# Designing a minibinder against a Bacillota phosphoesterase

A binder that pairs with exposed β-strands has two chemical problems to solve at once. Its backbone must line up hydrogen-bond donors and acceptors with the target's, and its side chains must fit a surface where hydrophobic and charged groups lie close together. Here that surface belonged to a phosphoesterase from Bacillota, and the binder was a 63-residue miniprotein. No assay was performed, so all structures and effects on binding are model predictions.

Target sequence, possibly one domain of the protein: MKLIVLSDTHGNITPILREINKIGNVDLLIHLGDYSKDVDKLREMLRVDIVNVRGNCDFYDYNTKEEEIIKVKGKKILLTHGHRYNVKFGVNNLYYRSKELGVDIALFGHSHVPMLLEHDSILFFNPGSPTYPRGGNGRSYGILDIGDEVKPIICKFNP

Starting binder: MREYPAELKVDDERGIYEVPLIGLPEGMYIQVSQSIKRVALIVDDSRYELILEKDEARFFELN

A model of the two together, with the target as the first chain:
């Protein structure tokens, strides 16, 4: 299964729409928040199934969960924006939550910096931001290719 | 296969490599656990592999 992982689109989805249309054969799109309302626009423009959670800027969106657990090919995946776990300062708090939940993968955003970490057989993956990258990065998003193995891919692009 | 310049900074306190990918036209900064040996990337439709071992980074275009 091929999953697209997005976060921190902050009101501008045009650049990532071009990227998604190039990829093809996407089974699921994940949006990790900031802004959850960008997902409404993505649903209008795309025919892929979308799962999303809200971020720190989405506090008025009480219809969207802050966390979600999905299961793909027998892998348990935590979806979170990550702001409640202070992910800008490391993944320790997110790790403890992930262990508590028994997940294999934790997807998070918030920092706008792409990150790929492994700890105690748990994969932590931050796709960065396709619209407002930080830390000297360019625009980015993630792909998870899930089969017998989990293959994370960091994608960078110019609009 | 083409190899690009890569730099690597070691952060032993967090157990990560900080990897500025300076060989690409716009660059990219990623953070990767020191336990991860390979990172797959796509940059503007080109596929890349970052190989990390013994605190060294090697960065290859796979096309």
């Amino acid at each position: 299964m091929k999953l697209i992982v997005l976060s921190d689109t902050h009101g501008n989805i045009t650049p990532i729409l071009r990227e998604i249309n190039k990829i093809g054969n996407v089974d699921l799109l994940i949006h990790l928040g900031d802004y959850s309302k960008d997902v409404d626009k993505l649903r209008e423009m795309l025919r892929v199934d979308i799962v999303n959670v809200r971020g720190n800027c989405d506090f008025y969106d009480y219809n969207t969960k802050e966390e979600e657990i999905i299961k793909v090919k027998g892998k348990k995946i935590l979806l979170t924006h990550g702001h409640r776990y202070n992910v800008k300062f490391g993944v320790n708090n997110l790790y403890y939550r992930s262990k508590e939940l028994g997940v294999d993968i934790a997807l998070f955003g918030h920092s706008h910096v792409p990150m790929l970490l492994e700890h105690d057989s748990i994969l932590f993956f931050n796709p960065g931001s396709p619209t407002y990258p930080r830390g000297g990065n360019g625009r980015s998003y993630g792909i998870l290719d899930i089969g017998d193995e989990v293959k994370p891919i960091i994608c960078k692009f110019n609009p | 296969m083409r190899e690009y310049p890569a730099e690597l900074k070691v952060d032993d306190e967090r157990g990560i490599y900080e990897v500025p990918l300076i060989g690409l036209p716009e660059g990219m900064y990623i953070q990767v656990s020191q336990s991860i040996k390979r990172v797959a990337l796509i940059v503007d439709d080109s596929r890349y592999e970052l190989i990390l071992e013994k605190d060294e980074a090697r960065f290859f275009e796979l096309n």

In the starting model, binder Q31 and S33 paired backbones with target P114 and L116, while binder A40, I42 and D44 paired with target I154 and K156. Each variant was made from the best design so far and compared with it. All swaps refer to the binder.

## I36F

Loop residue I36 rested against target L116, L117 and E118. The I36F swap was predicted to reduce affinity. The variant could not be placed reliably, but the aromatic ring may have been too bulky for a spot that suited isoleucine.

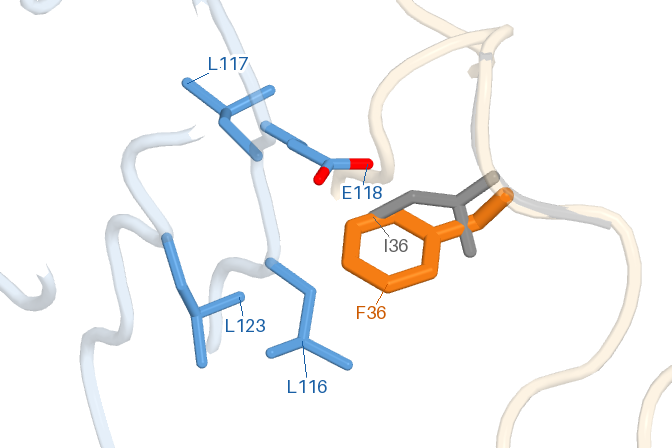
I36F beside target L116, L117, E118 and L123, with the old side chain in gray, the new one in orange and target residues in blue. Only one of the repeated predictions is pictured each time, with dashes for its possible hydrogen bonds; only those that persist from model to model count as bonds in the text.

## I30R + D44E

Strand residue I30 touched target P114 and I154, and loop residue D44 hydrogen-bonded to the backbones of target K156 and N158. With both swaps, the modelled complex formed far less readily. Its geometry was uncertain. Putting a charged arginine on a hydrophobic patch is a plausible cause, although this pair could not separate the two effects.

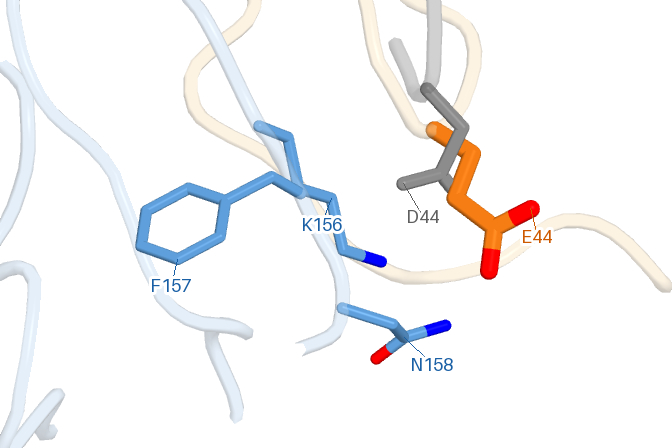
D44E near target K156, F157 and N158, with the variant laid onto the earlier design's pose.

## S35R

S35, in a loop, made a hydrogen bond to target E118. Against the best design so far, S35R likely lost on predicted binding by a wide margin. No dependable arrangement emerged. Arginine can pair with glutamate, but its long side chain may not have fitted where serine made a short-range bond.

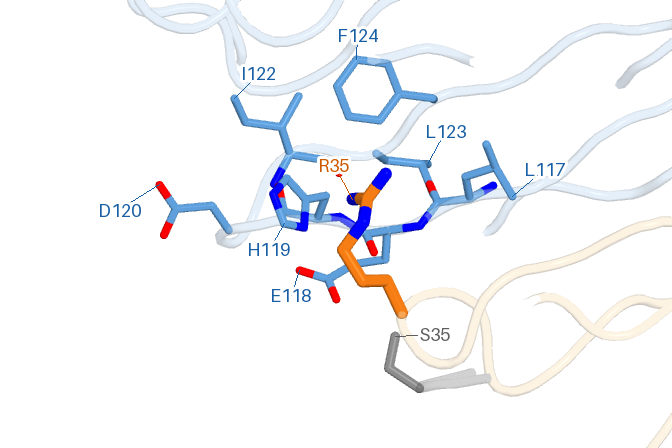
S35R near target L117, E118, H119 and D120, with the variant overlaid on the earlier pose.

## I16K

I16, on a binder strand, lay against target L117. The I16K variant was predicted to perform far worse than the best design so far. The model left its position unresolved. Lysine probably traded a hydrophobic contact for a charge that was costly to shield from water.

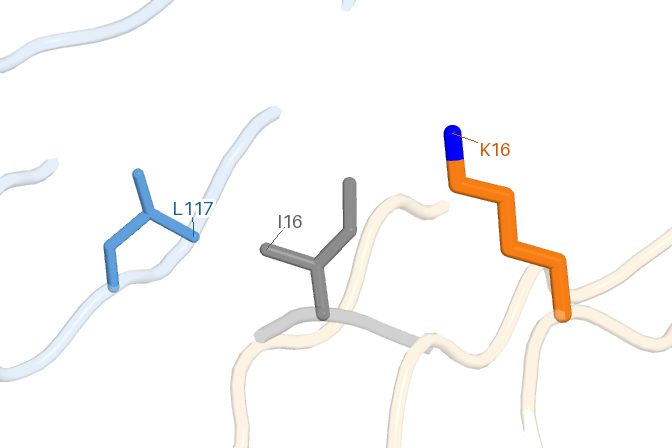
I16K beside target L117, with the variant superimposed on the earlier pose.

## V43Y

Strand residue V43 contacted target K156. The V43Y swap lowered predicted affinity. No trustworthy placement was found, and one possibility is that tyrosine crowded the neighboring backbone pairing.

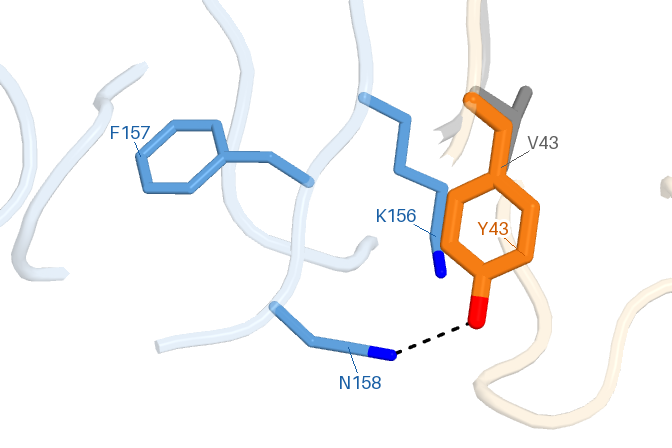
V43Y with target K156, F157 and N158.

## E26Y

Loop residue E26 used its backbone to hydrogen-bond with target K156. Upon E26Y, the complex was computed to form less readily. The tyrosine leaned on target N158 and the bond to K156 was gone, suggesting that the loop had shifted and the new contact did not compensate.

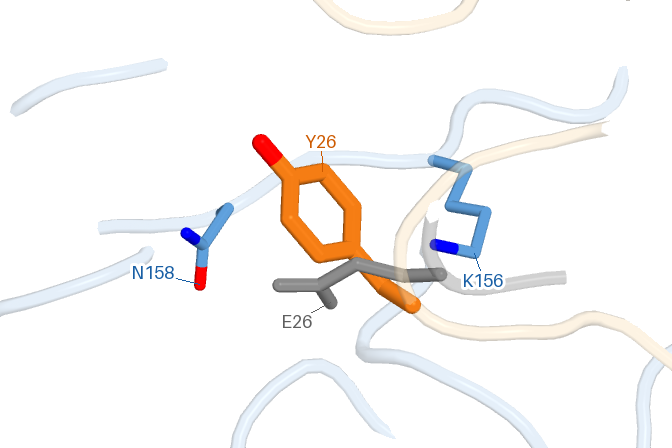
E26Y with target K156 and N158.

## E26L + V39I

This variant changed E26, with its backbone bond to target K156, together with strand residue V39, which touched target L116. Against the best design so far, the pair likely lost heavily on predicted binding. Without a reliable structure, a disturbed loop could not be distinguished from crowding by isoleucine's extra carbon.

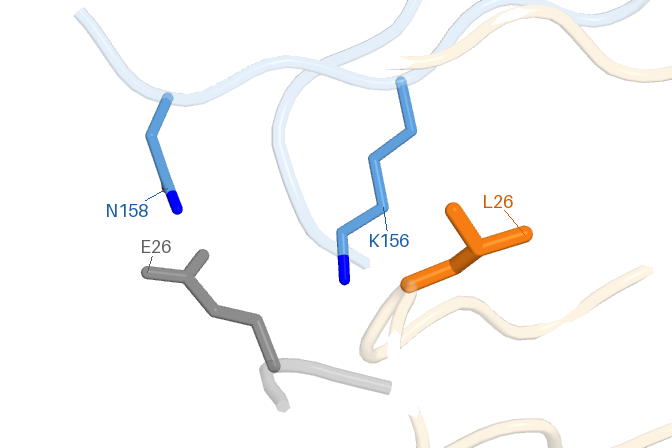
E26L near target K156 and N158, with the variant laid over the earlier pose.

## M28L

M28, on a binder strand, touched target P114, I154 and K156. The M28L variant was predicted to perform far better than the best design so far, and it was carried forward.

Leucine kept only the K156 contact, but binder L24 now also packed against that lysine, and the backbone of binder P25 hydrogen-bonded to it. The shorter, branched side chain may have let the preceding loop settle around K156. Lysine suits such an arrangement because it has a hydrocarbon stem and a hydrogen-bonding tip.

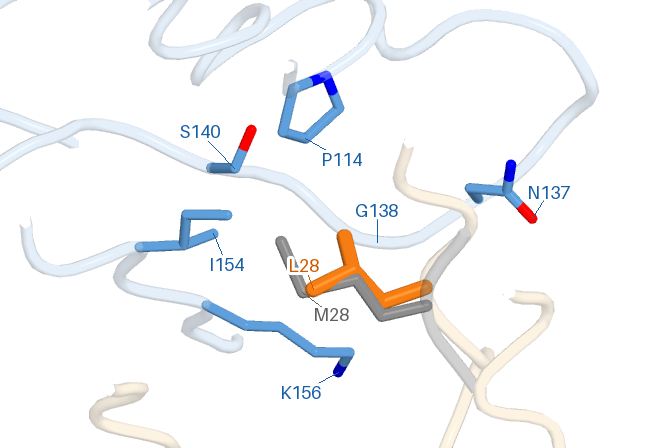
M28L among target P114, N137, G138, S140, I154 and K156.

## Q31P + I42K

Both positions lay in paired strands. Q31 bonded backbone to backbone with target P114 and L116 and touched M115. I42 bonded likewise with target I154 and K156 and touched I153 and C155. The double swap sharply reduced predicted affinity.

The complex was poorly defined, and either change could have been responsible. Proline lacks the amide hydrogen needed for strand pairing, while lysine brings charge to a nonpolar patch.

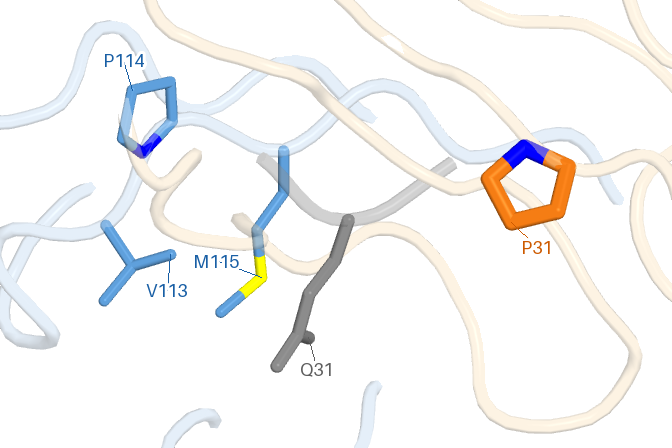
Q31P near target V113, P114 and M115, with the variant overlaid on the earlier pose.

## P20F + D44E

P20, in a binder strand, had no lasting contact with the target. D44 hydrogen-bonded to the backbone of target K156 and to N158. With these swaps, the modelled complex formed far more readily, and both were kept alongside M28L.

E44 retained the bonds to the target backbone and added packing against F157 and N158. F20 made no lasting target contact either, though replacing a proline could have steadied the strand. This comparison alone could not assign the credit.

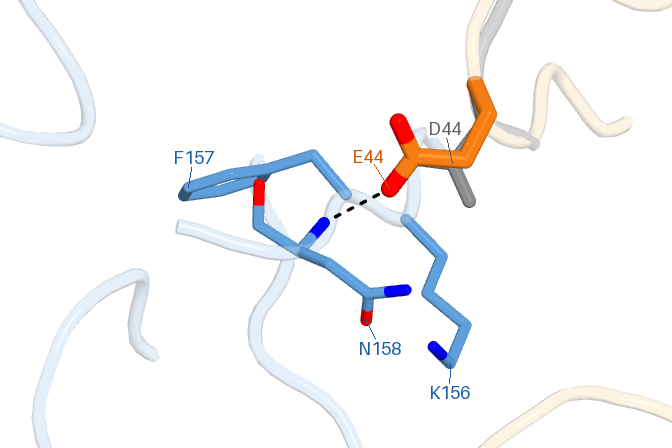
D44E with target K156, F157 and N158.

## A40G + D45W

Strand residue A40 touched target I153 and paired backbones with I154, while loop residue D45 formed a salt bridge with target K22. Against the best design so far, this variant likely lost by a large margin on predicted binding.

G40 kept the backbone bond but lost the I153 contact. W45 replaced the salt bridge with packing against target E19, K22 and I23. Glycine may have loosened the strand, or tryptophan may have been an awkward fit.

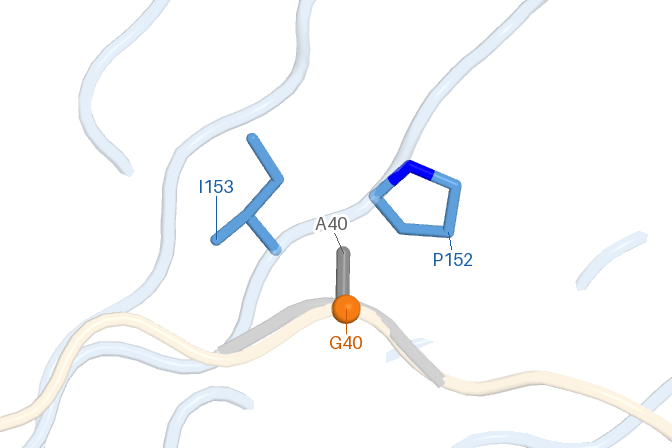
A40G beside target P152 and I153.

## L28Q + R47N

L28 by now rested against target G138 and K156, and strand residue R47 only grazed target I153. The L28Q + R47N variant was predicted to perform far worse than the best design so far.

Q28 hydrogen-bonded to K156 and the backbone of G138, while N47 had no persistent target contact. However, binder L24 and P25 lost their hold on K156, binder G27 lost a backbone bond to G138, and binder D45 came near the like charge of target E19. The new hydrogen bonds may have come at the expense of the loop's fit, although R47N could also have contributed.

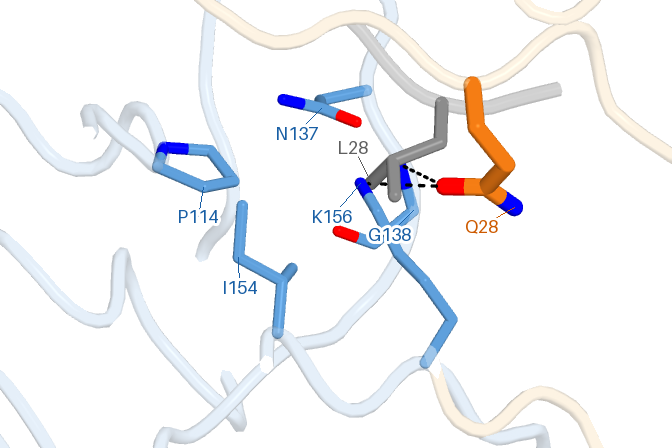
L28Q among target P114, N137, G138, I154 and K156.

## D45P

D45 still held its salt bridge with target K22. The D45P swap was roughly neutral for predicted affinity and was not kept. Proline made no stable target contact, and binder E44 lost its backbone bonds and its packing on target F157, while binder E26 gained a contact with target P159. Those losses had little net cost, so the salt bridge was probably dispensable.

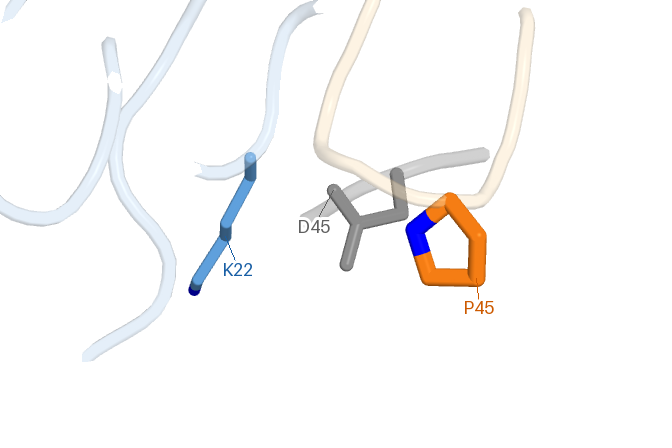
D45P beside target K22.

## E44D

E44 bonded to the backbones of target K156 and N158 and packed against F157 and N158. Upon reversion to aspartate, the complex was computed to form about as readily, and E44 stayed.

D44 kept the bonds but lost the packing, and binder D45 approached target E19. Because this variant retained F20, it pointed to P20F as the main source of the earlier paired gain, perhaps through the binder's own fold, since interface contacts did not explain it. It also made I30R the likelier cause of the loss with I30R + D44E.

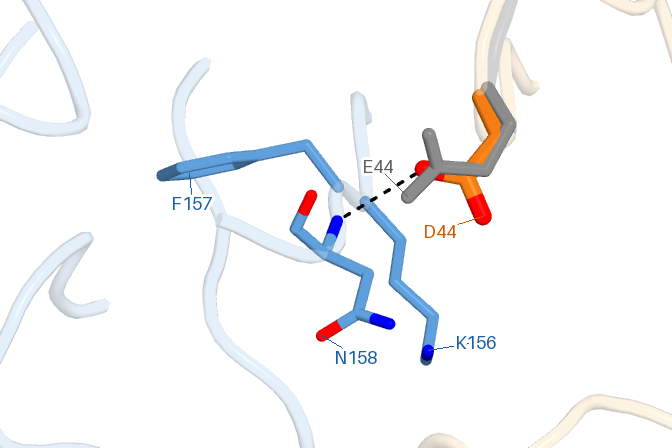
E44D with target K156, F157 and N158.

## I30L

I30 lay against target P114 and I154. Against the best design so far, I30L likely tied on predicted binding, and isoleucine was retained. Leucine touched only P114, suggesting that hydrophobic character mattered more here than exact branching.

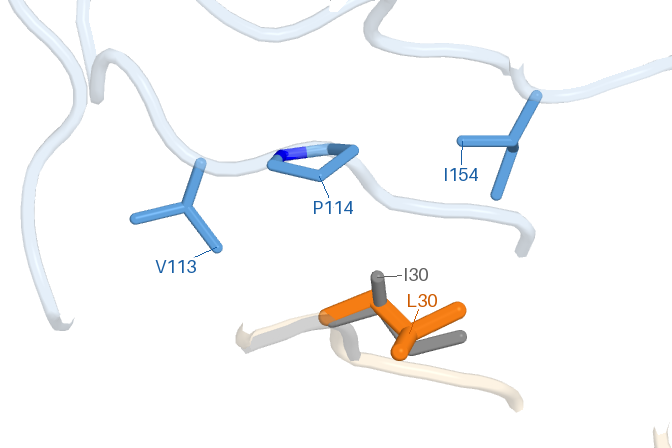
I30L with target V113, P114 and I154.

## S33M + A40E

Strand residue S33 bonded to the backbones of target L116 and E118 and touched L117. A40 contacted target I153 and paired with I154. The S33M + A40E variant was predicted to perform far worse than the best design so far.

Its placement was unreliable. Both swaps enlarged small residues in paired strands, and glutamate also put a charge beside I153, so either may have hindered close approach.

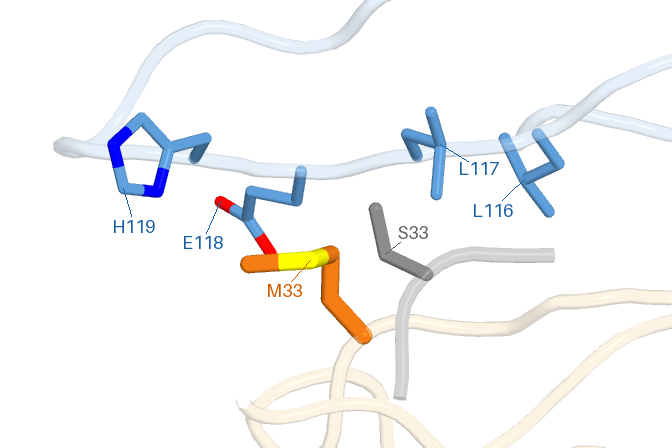
S33M near target L116, L117, E118 and H119, with the variant superimposed on the earlier pose.

## The resulting design

The best design overall carried P20F + M28L + D44E. It was predicted to bind far better than the starting design, with a confidently modelled interface.

Final binder: MREYPAELKVDDERGIYEVFLIGLPEGLYIQVSQSIKRVALIVEDSRYELILEKDEARFFELN

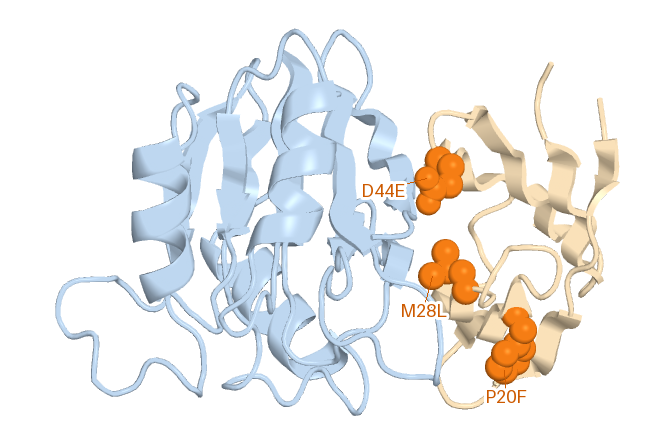
The final complex, with the target in pale blue, the binder in pale orange and side chains that differ from the start as orange spheres.

## What this target wants from a binder

The predictions favored preserving backbone pairing through binder positions 31, 33, 40 and 42, flanked by compact hydrophobic side chains: isoleucine at 16 and 36, isoleucine or leucine at 30, and valine at 43. They also favored leucine at 28, with the preceding loop gathered around target K156, and serine at 35 facing target E118. Phenylalanine at 20 appeared to help without a steady contact of its own. Position 44 accepted either acidic residue, and the salt bridge at 45 seemed optional.

The predictions disfavored aromatic rings at 26, 36 and 43 and long cationic side chains at 16 and 35. Paired swaps gave less direct reasons to avoid charge at 30, 40 and 42, glutamine at 28, proline at 31, methionine at 33 and glycine at 40.